The site on the excinuclease ATPase subunit from Pseudomonadota posed a problem of mixed chemistry. Its strands and loops placed methionine, valine and phenylalanine side chains among lysines, asparagines and an aspartate. A binder had to cover the nonpolar groups without stripping water from polar neighbours and leaving them unpartnered.

Target sequence: MKGMFSKSMLTMVVAATAFAMAQPAAARDDKLTFPIADAMSAPAAQGKLDGSVKFFFSGQTAPAAKQTFGTFTSNKKTNAFNKSDKEACEWTFLSAMIALQDRAKREGGNAVVDIHSVYKNDEFKSATEYECGAGKVMAGVALRGTVVTLP

The starting design, a helical minibinder of 69 residues: DPLTEEERENFFVFRDTFRDLREAGVGTDEERIQIIFEAFLPVSNGDDEETRARVREIVERAAAADLAQ

Predicted starting complex, target first:
Amino acid sequence: MKGMFSKSMLTMVVAATAFAMAQPAAARDDKLTFPIADAMSAPAAQGKLDGSVKFFFSGQTAPAAKQTFGTFTSNKKTNAFNKSDKEACEWTFLSAMIALQDRAKREGGNAVVDIHSVYKNDEFKSATEYECGAGKVMAGVALRGTVVTLP
Amino acid sequence: DPLTEEERENFFVFRDTFRDLREAGVGTDEERIQIIFEAFLPVSNGDDEETRARVREIVERAAAADLAQ
């Protein structure tokens, strides 16, 4: 009888442990690239970026910086439901750019240079494209850039 | 339990996504919460229990906010 009490208590613990070990499954996250120019010219972009901060992606030519304030990352996800992958990614890209613009203003810079994708720690450098994780429900964009003062 | 600025941005993304799923007739309320949770929590961020629990809490609060309207 002594060993049966211990086994009964162990059964209750095992049941609780089994419940606590459930893990969610990953959703779709297709790694796609899209043109930067398309996102910057999209209707959603109008009025969002105010022109006070200039943007230069990695591989684009920028003037030599007068001052460097630091390198910063913006990691954003937005609602992709009932949108094409391109539309959802453009909204998410603009959300990340707005965050870099706001950070540049807070630091006292007038430009963000060497902008590149770092989505899920995957470095993607392009002068013409950005990387987006496209899903049915969410899209994700992560951008890293260096805030500077240009002449 | 106050939200950080980043958590508040995510809260509104979750609420709007939950509403759109509900209006499209996708799943039950519980299934919508799970769909949003799984879509948001990227694999590269790992399986940190505290982070997963916090994200789950915010998704649940966002769903409750949609249902209350």

All structures and outcomes here were computed rather than measured, with each effect inferred by comparing how modelled interfaces scored.

In the binder's first helix, Glu9 formed a salt bridge with target Lys76, Val13 touched target Thr78 and Met138, and Phe14 also met Met138. Binder Thr17 and Asp20 engaged target Asn79, while Asp20, Leu21 and Ala24 gathered around target Phe81. The second helix lay against target Pro24, Lys77, Lys120, Val137 and Met138. Every edit was made in the binder, on the best design so far, called the parent sequence.

## Design 1

A24L, A39I and R52F together scored far below the parent sequence. Binder Ala24 had touched target Phe81, and Ala39 had rested against target Val137 and Met138; Arg52 had no lasting partner. The variant could not be placed reliably. Crowding at either alanine site was plausible, but the edits could not be separated.

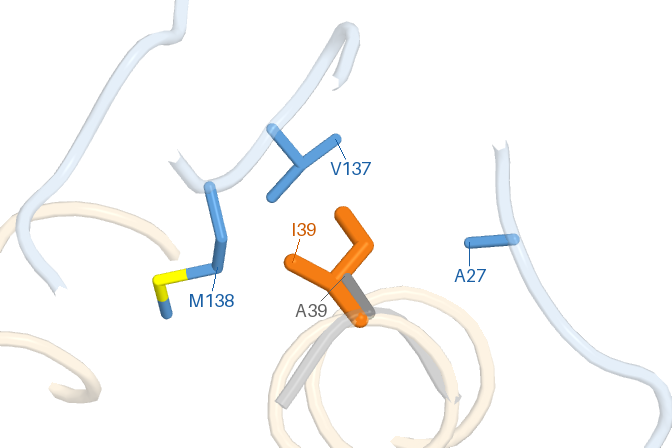
A39I overlaid on the earlier pose, with the old side chain gray, the new one orange, and target Ala27, Val137 and Met138 blue. In every panel, a dashed line is a polar contact in that particular model; the description keeps to bonds found in a majority of the models.

## Design 2

The pair I36W and A39F was predicted to diminish binding greatly. Binder Ile36 had only grazed target Met138, whereas Ala39 lay close enough to hydrogen-bond through its backbone to target Lys77. No dependable pose emerged, perhaps because the aromatic replacements prevented such a close approach.

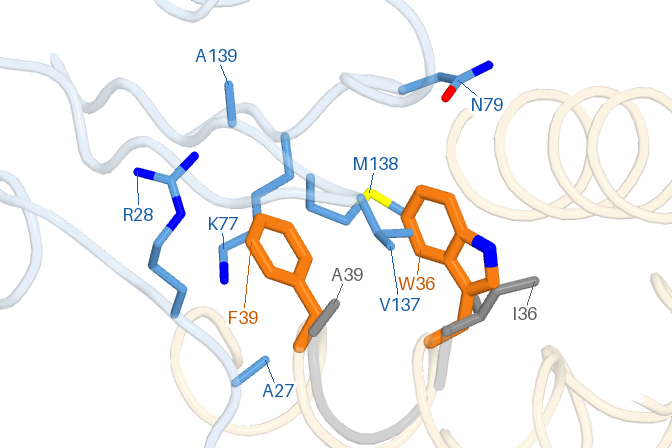
A39F and I36W overlaid on the earlier pose, with target Lys77, Val137 and Met138.

## Design 3

I35Y with A39W made a much poorer predicted binder. Binder Trp39 reached target Lys77, Met138, Ala139 and Gly140 and hydrogen-bonded to the Met138 backbone. However, the binder shifted: Tyr35 only brushed target Val137, against which Ile35 had packed, and Thr17 and Leu21 moved onto it. The indole's new contacts apparently came at the expense of the original fit.

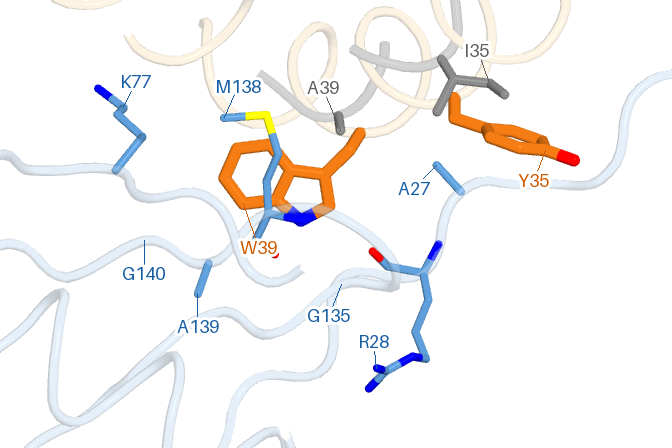
A39W and I35Y with target Lys77, Met138, Ala139 and Gly140.

## Design 4

The design carrying D20R, V26I and A39V was expected to be a far weaker binder. Binder Asp20 had hydrogen-bonded to target Asn79, and Val26 had skimmed target Phe81. With no trustworthy pose, the cause remained uncertain. Arginine reversed a charge near a lysine-bearing surface, while valine added branching where Ala39 had met target Val137 and Met138.

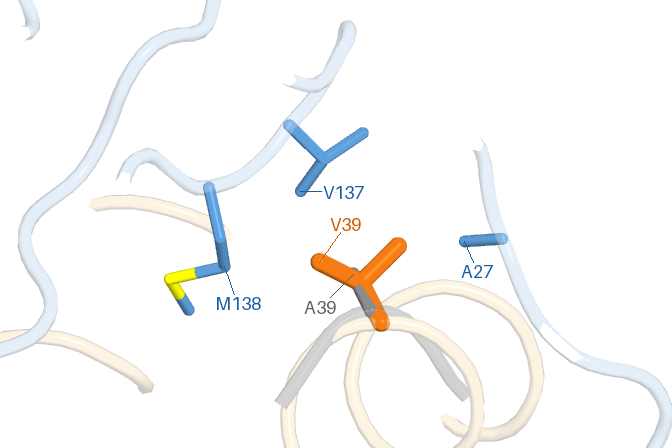
A39V overlaid on the earlier pose, with target Ala27, Val137 and Met138.

## Design 5

Combining T17N, F37M and A39W gave a design that scored far below the parent sequence. Binder Thr17 had leaned on target Asn79, and Phe37 had no persistent target contact. The new contacts could not be assigned, but extra bulk in the close-fitting Ala39 position was again a reasonable suspect.

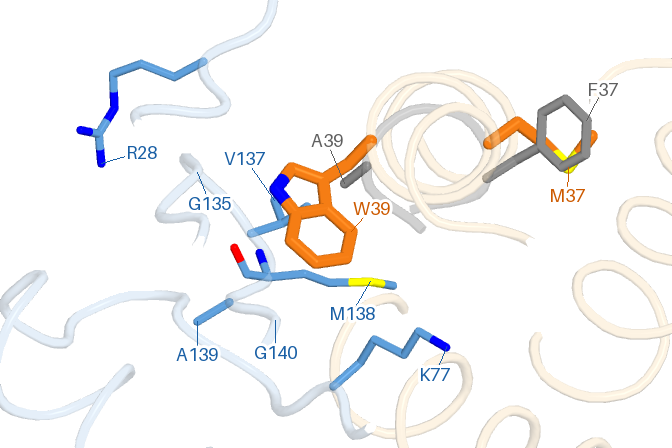
A39W and F37M with target Lys77, Val137 and Met138.

## Design 6

D20E and E38D were predicted to diminish binding. Binder Glu20 kept the hydrogen bond to target Asn79 but lost aspartate's packing against Phe81. Binder Asp38 gave up the contact with target Pro24 and scarcely reached Ala27. Both edits preserved charge, suggesting that side-chain length mattered at one or both sites.

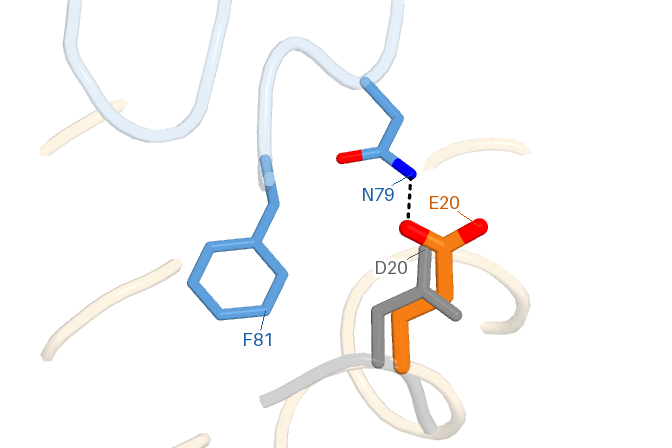
D20E with target Asn79 and Phe81.

## Design 7

With A24T and F40N, the design was a much poorer predicted binder. Binder Ala24 had contacted target Phe81, and Phe40 had lain against target Lys77. An aromatic ring can cover lysine's hydrocarbon stem, as a small amide does poorly. That loss may have contributed, although the variant had no reliable placement to confirm it.

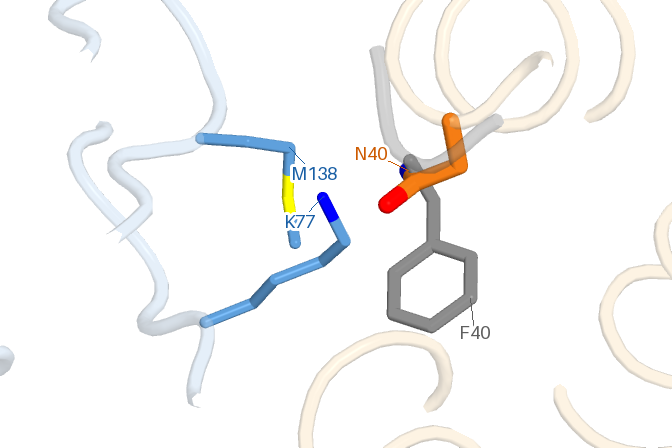
F40N with target Lys77 and Met138.

## Design 8

T17G plus A39F scored far below the parent sequence. Glycine removed the binder side chain that had touched target Asn79 and may have loosened the first helix. Phenylalanine put a ring where a methyl group had met target Val137 and Met138. Either could explain why no convincing complex was found.

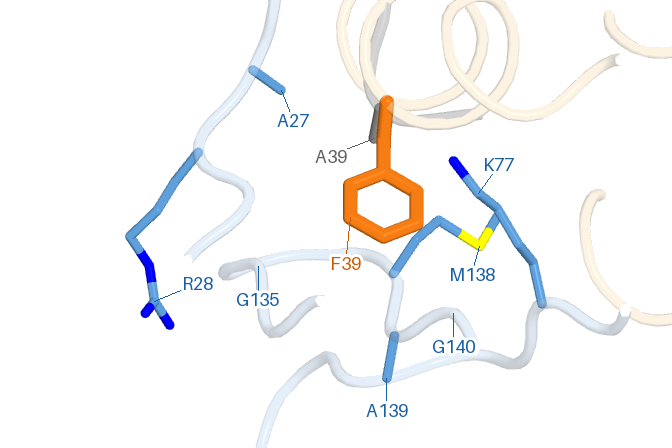
A39F overlaid on the earlier pose, with target Lys77, Gly135 and Met138.

## Design 9

E9Q and F37N left predicted binding about unchanged and were not retained. Binder Gln9 replaced the salt bridge to target Lys76 with a hydrogen bond, suggesting that a neutral polar partner sufficed. Binder residue 37 still had no regular target contact, while Thr17 gained one with target Met138.

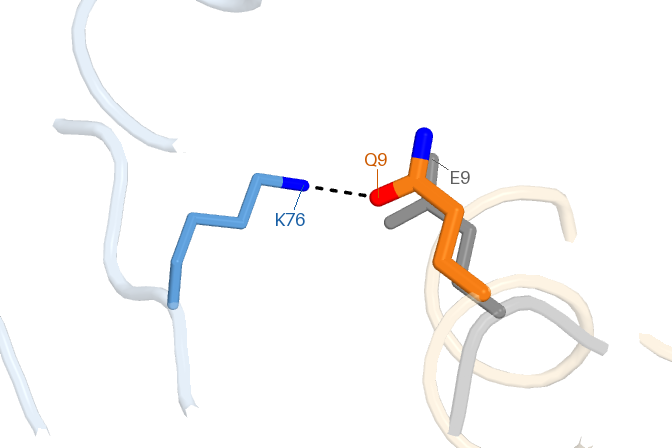
E9Q with target Lys76.

## Design 10

V13A, D16R and E38I were expected to make a far weaker binder. Binder Val13 had covered target Thr78 and Met138, Asp16 had grazed target Asn79, and Glu38 had touched target Pro24. The variant's position was unresolved. Lost nonpolar surface at 13 or unwelcome positive charge at 16 offered possible explanations.

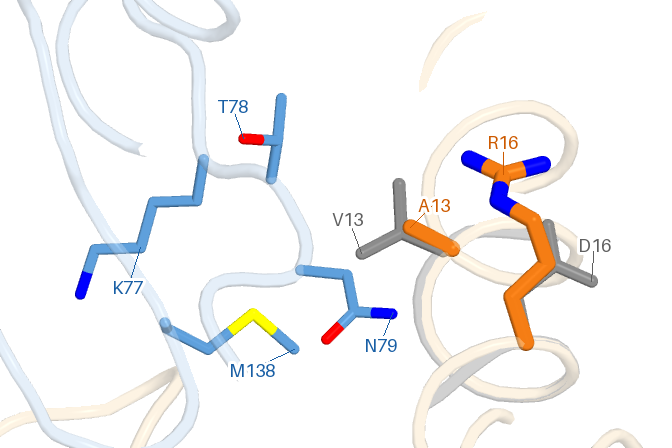
V13A and D16R overlaid on the earlier pose, with target Thr78, Asn79 and Met138.

## Design 11

E38M and G46V were predicted to boost binding greatly, and this design became the parent sequence. The edited residues' contacts did not explain the gain: binder Met38 left target Pro24 and only brushed Ala27, and loop residue 46 had no stable partner before or after.

New packing appeared elsewhere, pairing binder Thr17 with target Met138, Val43 with target Asp29, and Asn45 with target Lys120. Removing a charge or restricting a flexible glycine loop may have helped neighbouring residues settle against the target.

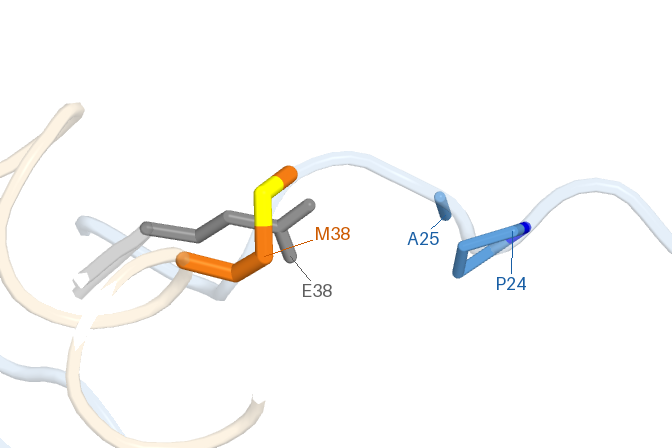
E38M with target Pro24 and Ala25.

## Design 12

T17I, F40Y and P42G scored above the parent sequence, and all were carried forward. In a shifted pose, binder Ile17 kept target Asn79 and exchanged Met138 for Val137, a suitable partner for an aliphatic side chain. Binder Tyr40 retained target Lys77 and added Met138. Binder Gly42 lost proline's contact with target Ala27 but kept its backbone hydrogen bond to target Lys120.

Binder Asn45 gained a hydrogen bond to the Lys120 backbone, while binder Val13, Val26 and Ala39 lost packing against target Met138, Phe81 and Val137, respectively. The gains seemingly outweighed the losses, though no single edit could be credited.

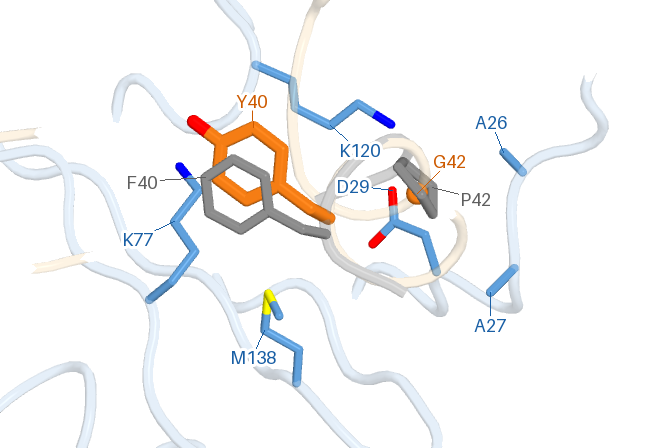
P42G and F40Y with target Ala27, Lys77, Lys120 and Met138.

## Design 13

M38H with L41F scored about level with the parent sequence, which was kept. Binder His38 lost methionine's faint contacts with target Ala26 and Ala27. The backbones of binder Phe41 and Ser44 gained hydrogen bonds to target Lys120, Asn45 bonded to the backbone of target Val118, and Val43 reached target Gly140. These additions brought no evident net benefit.

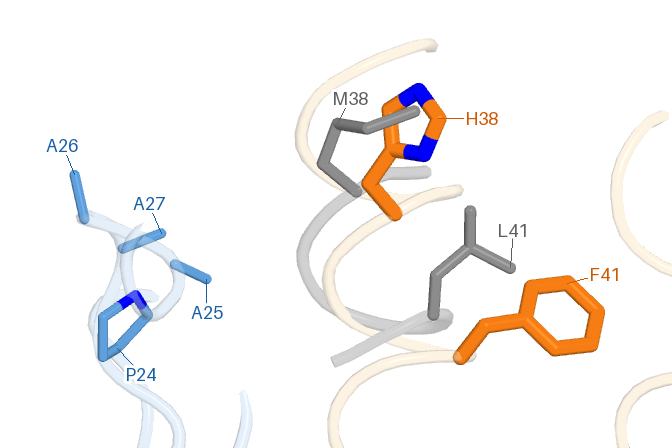
M38H and L41F with target Pro24, Ala26 and Ala27.

## Design 14

E9Q, V13T and N45D gave a comparable predicted binder and were not adopted. Binder Gln9 again hydrogen-bonded to target Lys76, and Thr13, similar in shape to valine, preserved the contact with target Thr78. Binder Asp45 still lay against target Lys120 but hydrogen-bonded to Asn121 instead of the Lys120 backbone. Each edit seemed to supply a near-equivalent interaction.

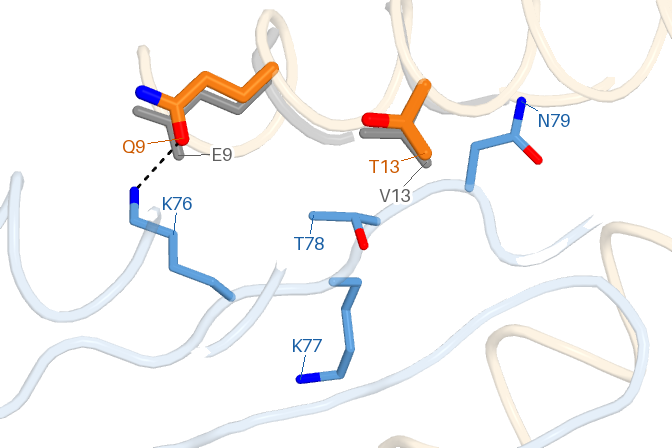
V13T and E9Q with target Lys76 and Thr78.

## Design 15

M38A and S44N made little difference to predicted binding, so the parent sequence stood. Binder Ala38 formed a main-chain hydrogen bond with the backbone of target Ala27, which methionine had only skimmed. Binder Asn44 turned serine's glancing contact with target Lys77 into a hydrogen bond, but Tyr40 lost its packing on that lysine, possibly cancelling the gains.

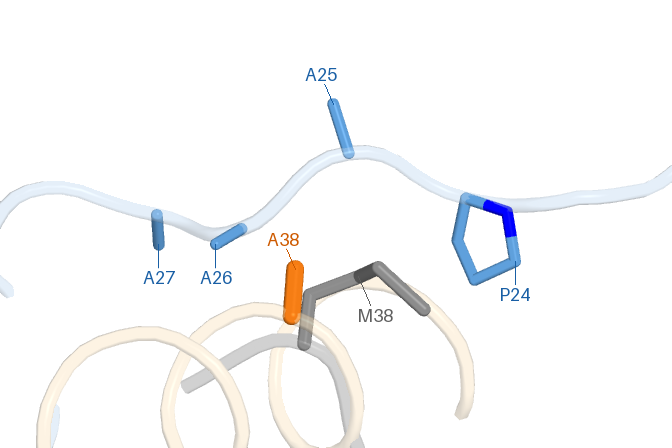
M38A with target Pro24, Ala26 and Ala27.

## Design 16

D16E, I35L and A39F were predicted to diminish binding sharply. Binder Glu16 hydrogen-bonded to target Asn79, which aspartate had hardly reached, but Leu35 largely lost isoleucine's hold on target Val137. Where binder Ala39 had rested on target Met138, Phe39 met Arg28, Gly135, Lys136 and Val137. The pose moved, again suggesting too little room for a ring.

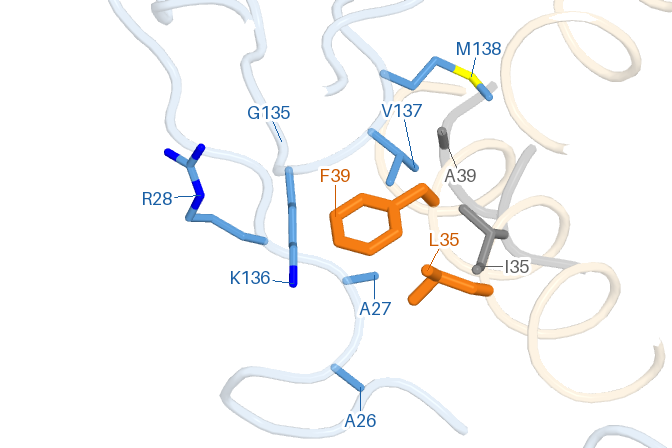
A39F and I35L with target Arg28, Gly135, Lys136, Val137 and Met138.

## Design 17

The combination of D16P, D20E and V43D scored far below the parent sequence. Binder Asp43 kept valine's contacts with target Lys77 and Met138, adding a salt bridge to Lys77 and hydrogen bonds to Tyr119 and the Gly140 backbone. Yet it also lay near target Asp29, and repulsion and the cost of dehydrating a carboxylate may have outweighed those bonds. Binder Pro16, still only grazing target Asn79, could have disturbed the first helix, while Glu20 retained target Asn79 and Phe81.

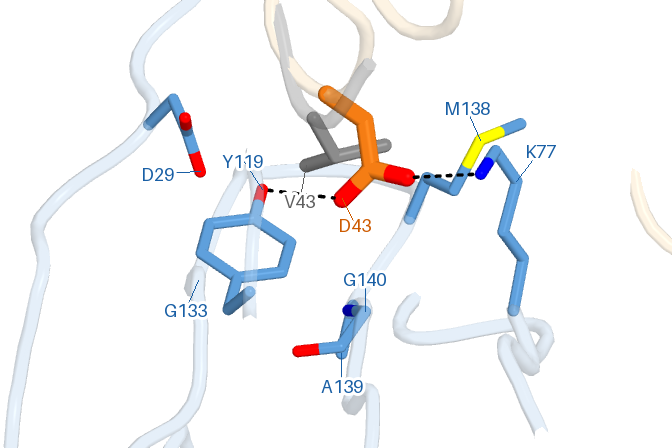
V43D with target Asp29, Lys77, Tyr119 and Gly140.

## Design 18

I17W, D20L and V43M yielded a much poorer predicted binder. No credible pose was obtained. Leucine could not reproduce the side-chain hydrogen bond from binder Asp20 to target Asn79. Tryptophan may have crowded target Asn79 and Val137, and methionine may have been too long for valine's place against target Lys77 and Met138.

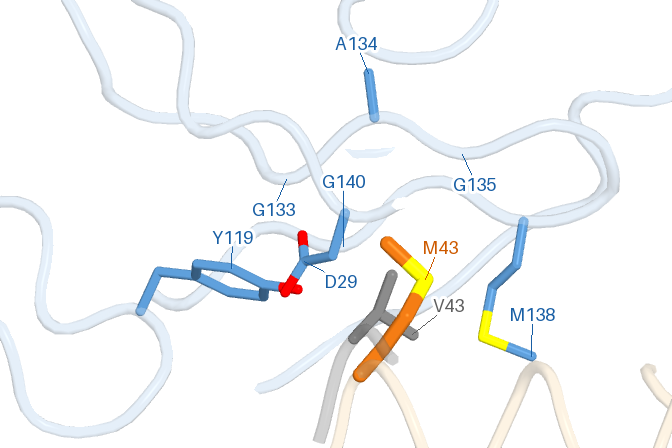
V43M with target Asp29, Tyr119, Met138 and Gly140.

## What the predictions favoured

Design 12 was the best overall and scored far above the starting design. It carried T17I, E38M, F40Y, P42G and G46V.

Final sequence: DPLTEEERENFFVFRDIFRDLREAGVGTDEERIQIIFMAYLGVSNVDDEETRARVREIVERAAAADLAQ

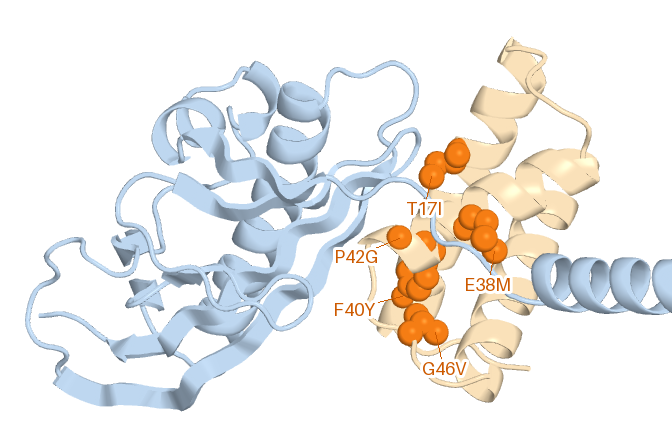
The final complex, with the target pale blue, the binder pale orange, and side chains differing from the start as orange spheres.

The predictions favoured closely fitted nonpolar cover for target Val137 and Met138, supplied by binder Phe14, Ile17, Ile35, Ala39, Tyr40 and Val43. The aromatic residue at 40 and compact aliphatic one at 43 also lay against target Lys77. Binder Leu21 and Ala24 covered target Phe81, and the short, polar Asp20 linked that ring with target Asn79. Binder Gly42 and Asn45 provided hydrogen bonds to target Lys120.

Some binder positions appeared permissive: glutamate or glutamine at 9, valine or threonine at 13, asparagine or aspartate at 45, and methionine, histidine or alanine at 38.

The clearest thing to avoid was enlarging binder Ala39, since every design that did so scored far lower, although always with other edits present. With the same caveat, the predictions disfavoured replacing Asp20, removing the ring at 40, putting proline in the first helix, and adding negative charge or length at 43. Preserving the close fit appeared to matter more than accumulating hydrogen bonds.